The starting design is a 91-residue minibinder set against D-aminoacyl-tRNA deacylase from Candidatus Collierbacteria.

Target sequence: MIAVVQNIDSGSVSFKNDSNSQRKSQMGLIVFLGVSKTDTERDVEKVSNKLLKLRVFPDSDQKMNLDIKSVGGEILLISQFTLLGNLKGNNRPDFTNAAEKELASNLYEQFADKLTEAGVRVTKGYFGEHMKIQVDLNGPVTIILDSEKL

Starting design: GRRTITSDSDSDAVAAAFRAFVEGRLDLDDTVRSLPEGNASSMMDAVNRERDEYVREHGESPRLQIAFAEFLLLLLALLSGAVEIEISVSS

Predicted complex (target, then binder):
Amino acid sequence: MIAVVQNIDSGSVSFKNDSNSQRKSQMGLIVFLGVSKTDTERDVEKVSNKLLKLRVFPDSDQKMNLDIKSVGGEILLISQFTLLGNLKGNNRPDFTNAAEKELASNLYEQFADKLTEAGVRVTKGYFGEHMKIQVDLNGPVTIILDSEKL
Amino acid sequence: GRRTITSDSDSDAVAAAFRAFVEGRLDLDDTVRSLPEGNASSMMDAVNRERDEYVREHGESPRLQIAFAEFLLLLLALLSGAVEIEISVSS
């Protein structure tokens, strides 16, 4: 399981051609979550726990000492469920791809639930849809979390 | 198919694309079409290692930090095929 994590001053997600579907997130993090076919609930636990403890926000001395809860930050959570299976652009849909989407959806929702249970406001993207994302990056600070390395 | 690329060769291709992007020389469409099938973990590792090497050669800079963040977002958007990302950067 991979999370690409970036500090944001603000962000939003909408359906590509429907601005009325826009969901906004304030200061905090944007997280792009990639789920592999072999991921499980253990991977969700490892990555979400590490994410919540990342010290990537500046303190009064401008040192990266604060975590997301300490700064009252929010998380904009975007699924990248097709990341590993669609690199070469095979456009033929099949039943295997639908099963992989279901697994990714389940783990993505569990990931969001873990963050919410920890007391962090989570704004979710539109899973499986064509999305338009706007981000105002802060820093920028970029962290890559990989459950296989935790 | 196309020439078989080992995991080290795939890493070299992504790393070269990142370096070219930092230096303003990247044709991203051609590079993405050449990338092997794989997972985002190995590609992100390659980009992260190349960023570290670039820092050793040239030092840390705001331009490198911006290029790293932008390249990762562009790579994620291309790999997804279903996401359009608009980026602004503030400090």

The binder's strand, residues 83 to 89, pairs with the target strand running from Met131 to Leu137. Its third and fourth helices cover a neighboring, largely hydrophobic surface that includes target Val4, Phe32, Leu83, Pro140 and Ile144.

All structures and binding changes described here are computed, and none has been checked by experiment. Every substitution is in the binder, and each design is compared with the reference, the best design up to that point.

Problem: What happens with Glu37Arg and Ala82Asp, both in loops?

Solution: Predicted binding is about the same, so the starting design remains the reference. Position 37 trades a faint contact with target Leu87 for equally faint ones with Asn86 and Lys88. Asp82, like alanine, rests against target His130 and shares a backbone hydrogen bond with Met131, so its charge finds no new partner.

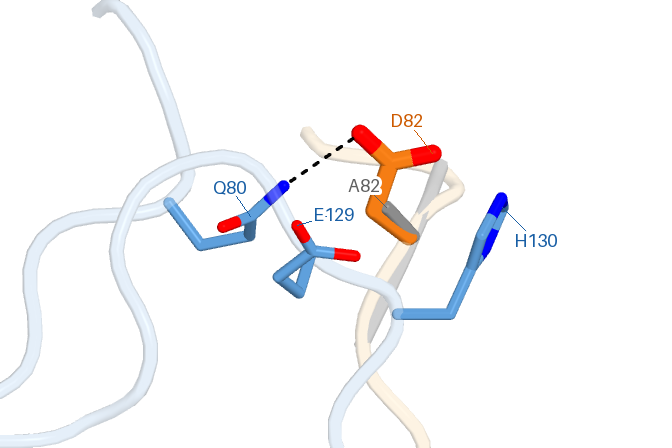
Ala82Asp near target Gln80, Glu129 and His130, with the old side chain gray, the new one orange and target residues blue. Each close-up shows one of several predicted models, with close polar atoms joined by dashes; the description keeps to bonds found in a majority of the models.

Problem: How does the binder respond to Leu72Phe in the fourth helix and Ile87Val in the strand?

Solution: The pair is predicted to diminish binding and is dropped. Leu72 lies against target Ile144, and Ile87 against target Val135 and Leu137. The new design cannot be placed reliably, so one can only infer that the ring crowds its site, the shorter valine leaves a gap, or both.

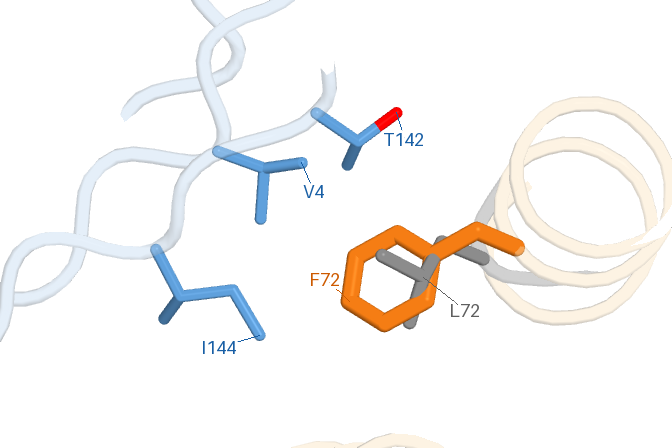
Leu72Phe beside target Val4, Thr142 and Ile144.

Problem: What follows from Met44Glu in the third helix and Ser80Tyr in the fourth?

Solution: This design is a far poorer predicted binder and is discarded. Met44 meets target Ile144, while Ser80 only grazes target Gln80 and Thr82. No trustworthy arrangement emerges after the change. A charge against a hydrophobic surface could be costly, as could a large ring replacing serine.

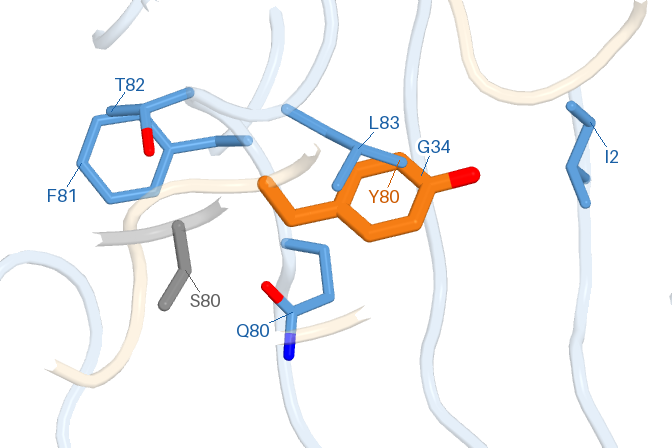
Ser80Tyr, laid onto the reference's pose, among target Ile2, Gln80, Thr82 and Leu83.

Problem: What is the effect of Gln65Arg in the fourth helix with Ala82Asn just before the strand?

Solution: Together they are predicted to boost binding, and this design becomes the reference. Arg65 keeps glutamine's contact with target Pro140. Asn82 retains alanine's contacts and adds a hydrogen bond to the backbone of target Glu129, plausibly because its amide can donate one where aspartate cannot. Binder Met44 also reaches target Leu83. Neither substitution can claim the gain alone.

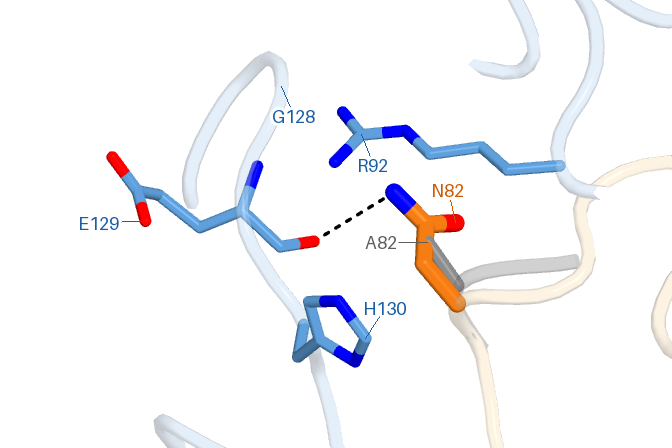
Ala82Asn beside target Gly128, Glu129 and His130.

Problem: How do Asp45Arg in the third helix and Pro62Arg in the fourth fare?

Solution: The result is a better predicted binder, and both are carried forward. Asp45 forms a salt bridge with target Lys149 but, in the starting design, sits near the like charge of Asp146. Arg45 instead bridges to target Asp146 and Glu148, which probably suits this acidic patch better. Arg62 merely brushes target Gly139, which proline does not steadily reach. Binder Ala69 loses its backbone hydrogen bond to target Gln6.

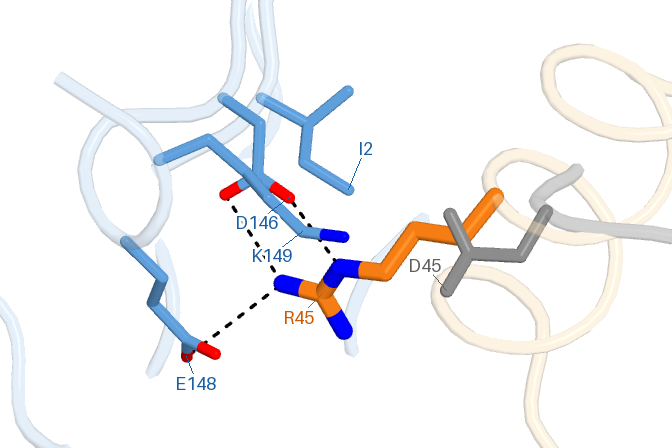
Asp45Arg near target Asp146, Glu148 and Lys149.

Problem: What comes of Glu37Asp in a loop and Ser91Thr at the chain's end?

Solution: Predicted binding hardly moves, and the reference stands. The shorter acid shifts from target Gly89 to Lys88, while neither serine nor threonine at 91 holds a lasting contact. Such conservative changes at the margins seem to matter little.

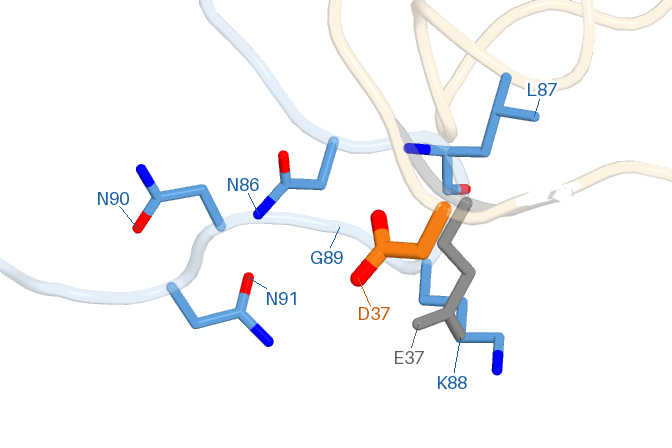
Glu37Asp by the target loop containing Leu87, Lys88 and Gly89.

Problem: What if Asn48Glu in the third helix accompanies Arg62Pro, a return to proline?

Solution: The design is about level in predicted binding and is not adopted. Glu48 leans on target Ile144 as asparagine does. Pro62 gives up the light touch on target Gly139, and binder Ala69 regains its bond to Gln6. This hints that the earlier gain owes more to Arg45 than to Arg62, though Glu48 clouds the comparison.

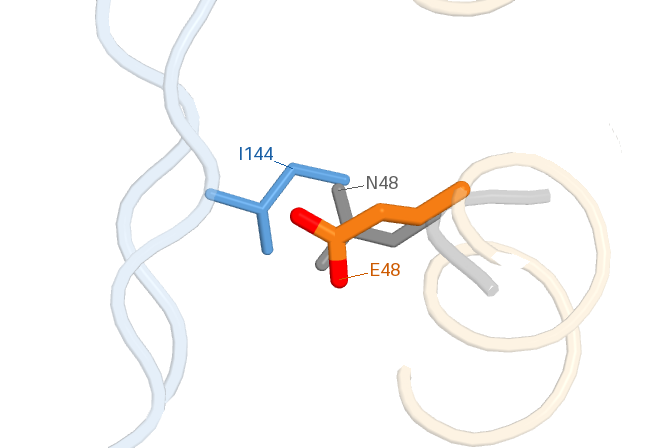
Asn48Glu next to target Ile144.

Problem: Where do Ala69Gln in the fourth helix and Asn82Asp in the loop lead?

Solution: They are predicted to diminish binding sharply, and both are rejected. Ala69 sits against target Pro140, whereas glutamine reaches Leu137 and hydrogen-bonds to Thr142. Asp82 loses the backbone bond to target Met131 and barely meets His130. Since aspartate is tolerated at 82 in an earlier design, suspicion falls more on the added bulk at 69.

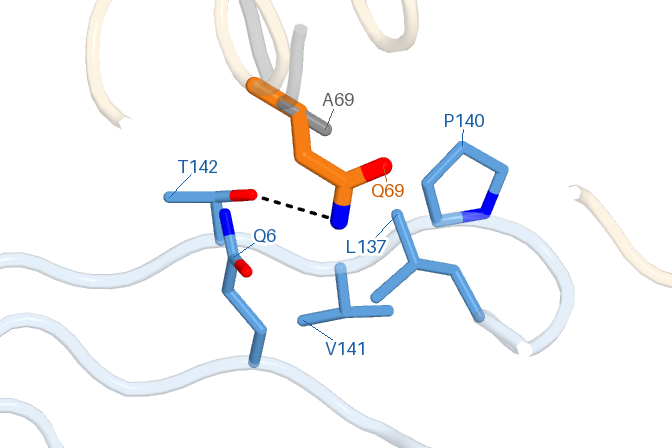
Ala69Gln among target Gln6, Leu137, Pro140 and Thr142.

Problem: What do Ala40Thr in the third helix and Leu79Thr in the fourth do?

Solution: They leave predicted binding essentially unchanged and are not kept. Thr40 preserves the contact with target Leu83 and adds hydrogen bonding to the Gly85 backbone. Thr79 still meets target Leu87, and its backbone bonds to Thr82. The new bonds may only repay the cost of displacing water, and binder Ser88 loses one to the backbone of target Val135.

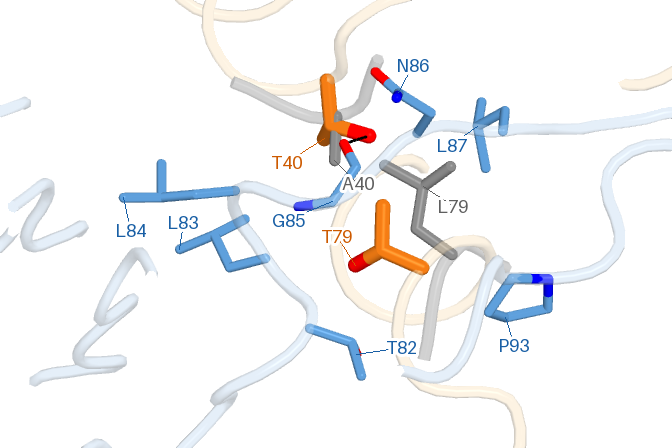
Ala40Thr and Leu79Thr near target Thr82, Leu83, Gly85 and Leu87.

Problem: How does Asn48Gln in the third helix work out with Val83Leu at the start of the strand?

Solution: A better predicted binder results and takes over as the reference. Valine at 83 contacts target Ile133, but leucine also reaches Phe32, Gln80 and Met131. Gln48 loosens its contact with target Ile144. Fuller packing of a mostly hydrophobic pocket is the likelier explanation, although the two substitutions are not separated.

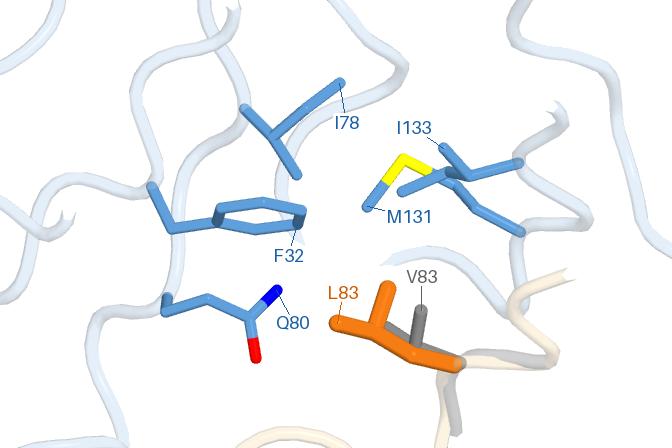
Val83Leu among target Phe32, Gln80, Met131 and Ile133.

Problem: What happens when Gln48His joins Leu76Ser in the fourth helix?

Solution: Predicted binding falls steeply, so the reference stays. Leu76 nestles against target Val4, Phe32 and Leu83, whereas serine only skims Phe32 and Gln80. His48 meets target Ile144 more fully than glutamine does, and binder Asn82 trades its bond to target Glu129 for one to His130. A small polar residue probably leaves the hydrophobic patch at 76 unfilled.

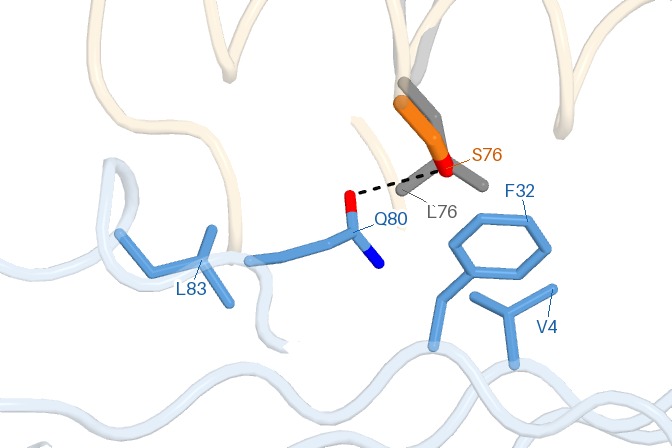
Leu76Ser facing target Val4, Phe32, Gln80 and Leu83.

Problem: What is the outcome of Arg62Lys in the fourth helix and Glu86Gln in the strand?

Solution: There is no appreciable change in predicted binding, and neither is retained. Lys62 grazes target Gly139 as arginine does. Gln86 loses the salt bridge to target Lys132 but keeps its hydrogen bond to Gln134 and its backbone pairing with Ile133 and Val135. The pairing therefore appears more important than the charge.

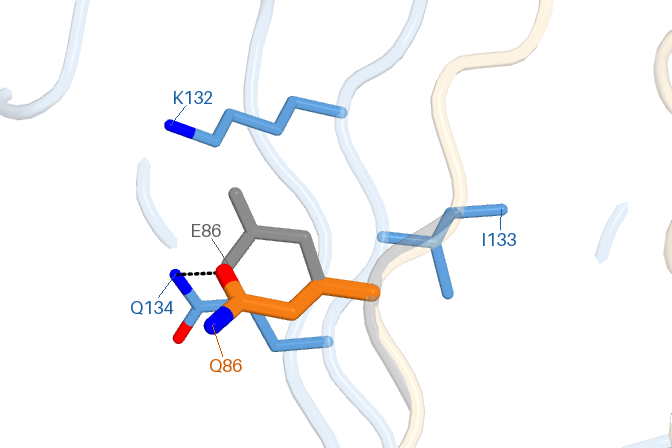
Glu86Gln across from target Lys132, Ile133 and Gln134.

Problem: What about Glu37Arg in the loop, this time with Leu78Val in the fourth helix?

Solution: This combination is predicted to boost binding and becomes the reference. Glu37 lies against target Lys88 and Gly89, and Leu78 lightly touches target Leu87, yet neither replacement keeps a stable contact. Binder Arg49 is no longer close to the like charge of target Lys149, which may help. The contacts do not really explain the gain, and Glu37Arg brings none in its earlier pairing.

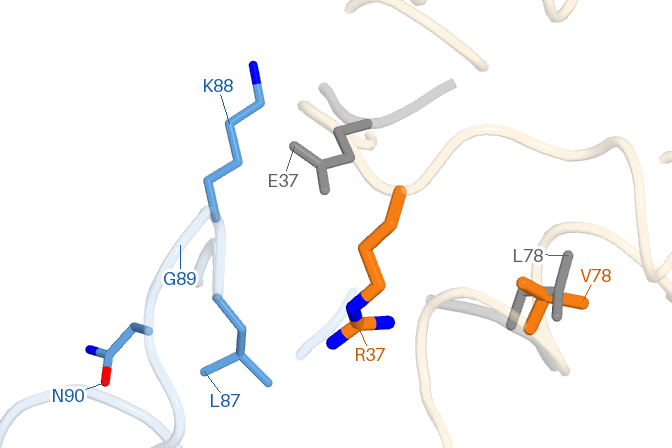
Glu37Arg and Leu78Val near target Leu87, Lys88 and Gly89.

Problem: How do Gln48Leu in the third helix and Arg62Asn in the fourth affect the design?

Solution: They make a poorer predicted binder and are set aside. Leu48 settles against target Ile144 more fully than glutamine, while Asn62 loses touch with Gly139. Meanwhile binder Phe68 leaves target Ile144, and Arg45 loses its salt bridge to Glu148. Leucine may be gaining contact at its neighbors' expense, but Asn62 could also contribute.

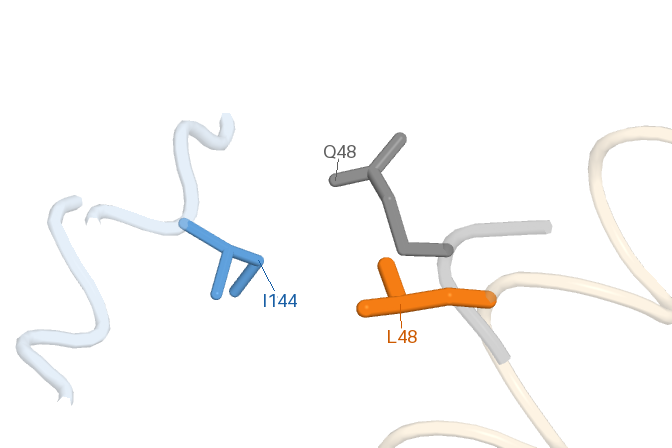
Gln48Leu next to target Ile144.

Problem: What results from combining Ala40Thr in the third helix with Ala69Gln in the fourth?

Solution: The pair is predicted to diminish binding greatly and is not kept. Thr40 stays on target Leu83 and adds a hydrogen bond to the Thr82 backbone. Gln69 leaves target Pro140 for Gln6, Leu137 and Gly139, bonding to the backbones of Gly139 and Val141. Binder Arg65 loses its hydrogen bond to target Pro140, Ile66 loses contact with that proline, and Arg45 parts from Glu148. Both designs containing Gln69 fare much worse while Thr40 is tolerated elsewhere, suggesting that glutamine wedges the helix out of place.

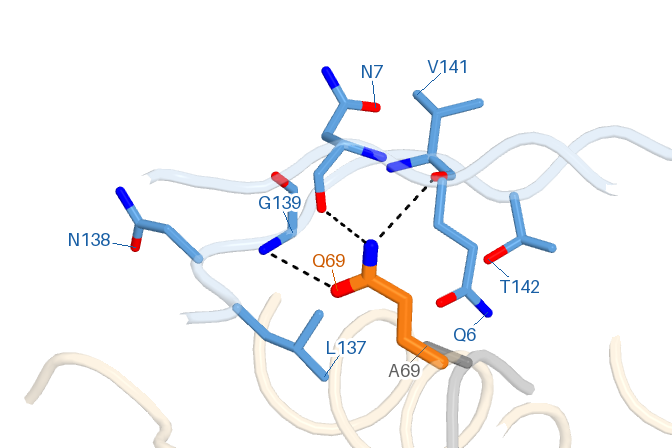
Ala69Gln among target Gln6, Leu137, Gly139 and Val141.

The best design overall carries Glu37Arg, Asp45Arg, Asn48Gln, Pro62Arg, Gln65Arg, Leu78Val, Ala82Asn and Val83Leu. It is a far better predicted binder than the starting design, and its interface is modelled with confidence.

Final design: GRRTITSDSDSDAVAAAFRAFVEGRLDLDDTVRSLPRGNASSMMRAVQRERDEYVREHGESRRLRIAFAEFLLLLLAVLSGNLEIEISVSS

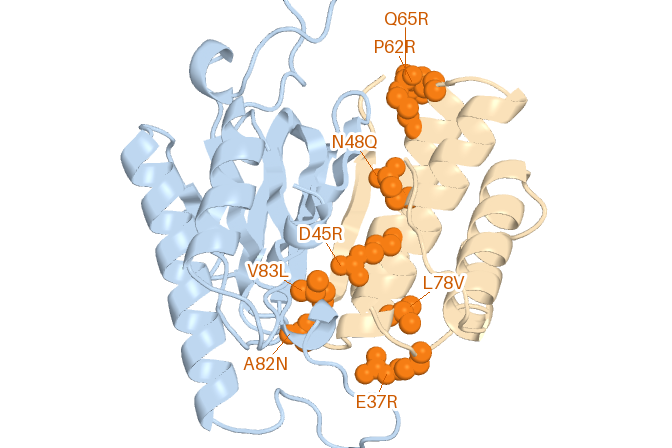
The final complex, with the target pale blue, the binder pale orange and the side chains that differ from the start as orange spheres.

The predictions favor a binder whose strand pairs with target Met131 to Leu137, backed by well-fitted hydrophobic side chains. These include leucine at 83 in the pocket by target Phe32 and Ile133, isoleucine at 87 against Val135 and Leu137, leucine at 76 over Val4, Phe32 and Leu83, and methionine at 44 and leucine at 72 nearby. They favor a small alanine at 69 against target Pro140, with arginine at 65 alongside. Arginine at 45 suits target Asp146 and Glu148, and asparagine at 82 can bond to the Glu129 backbone. Binder positions 37, 62 and 91 appear more forgiving.

Because the substitutions come in pairs, individual effects remain inferences. The predictions argue against bulk at 69, 72 or 80, a charge at 44, and smaller side chains at 76 or 87, even where a substitution brings new hydrogen bonds.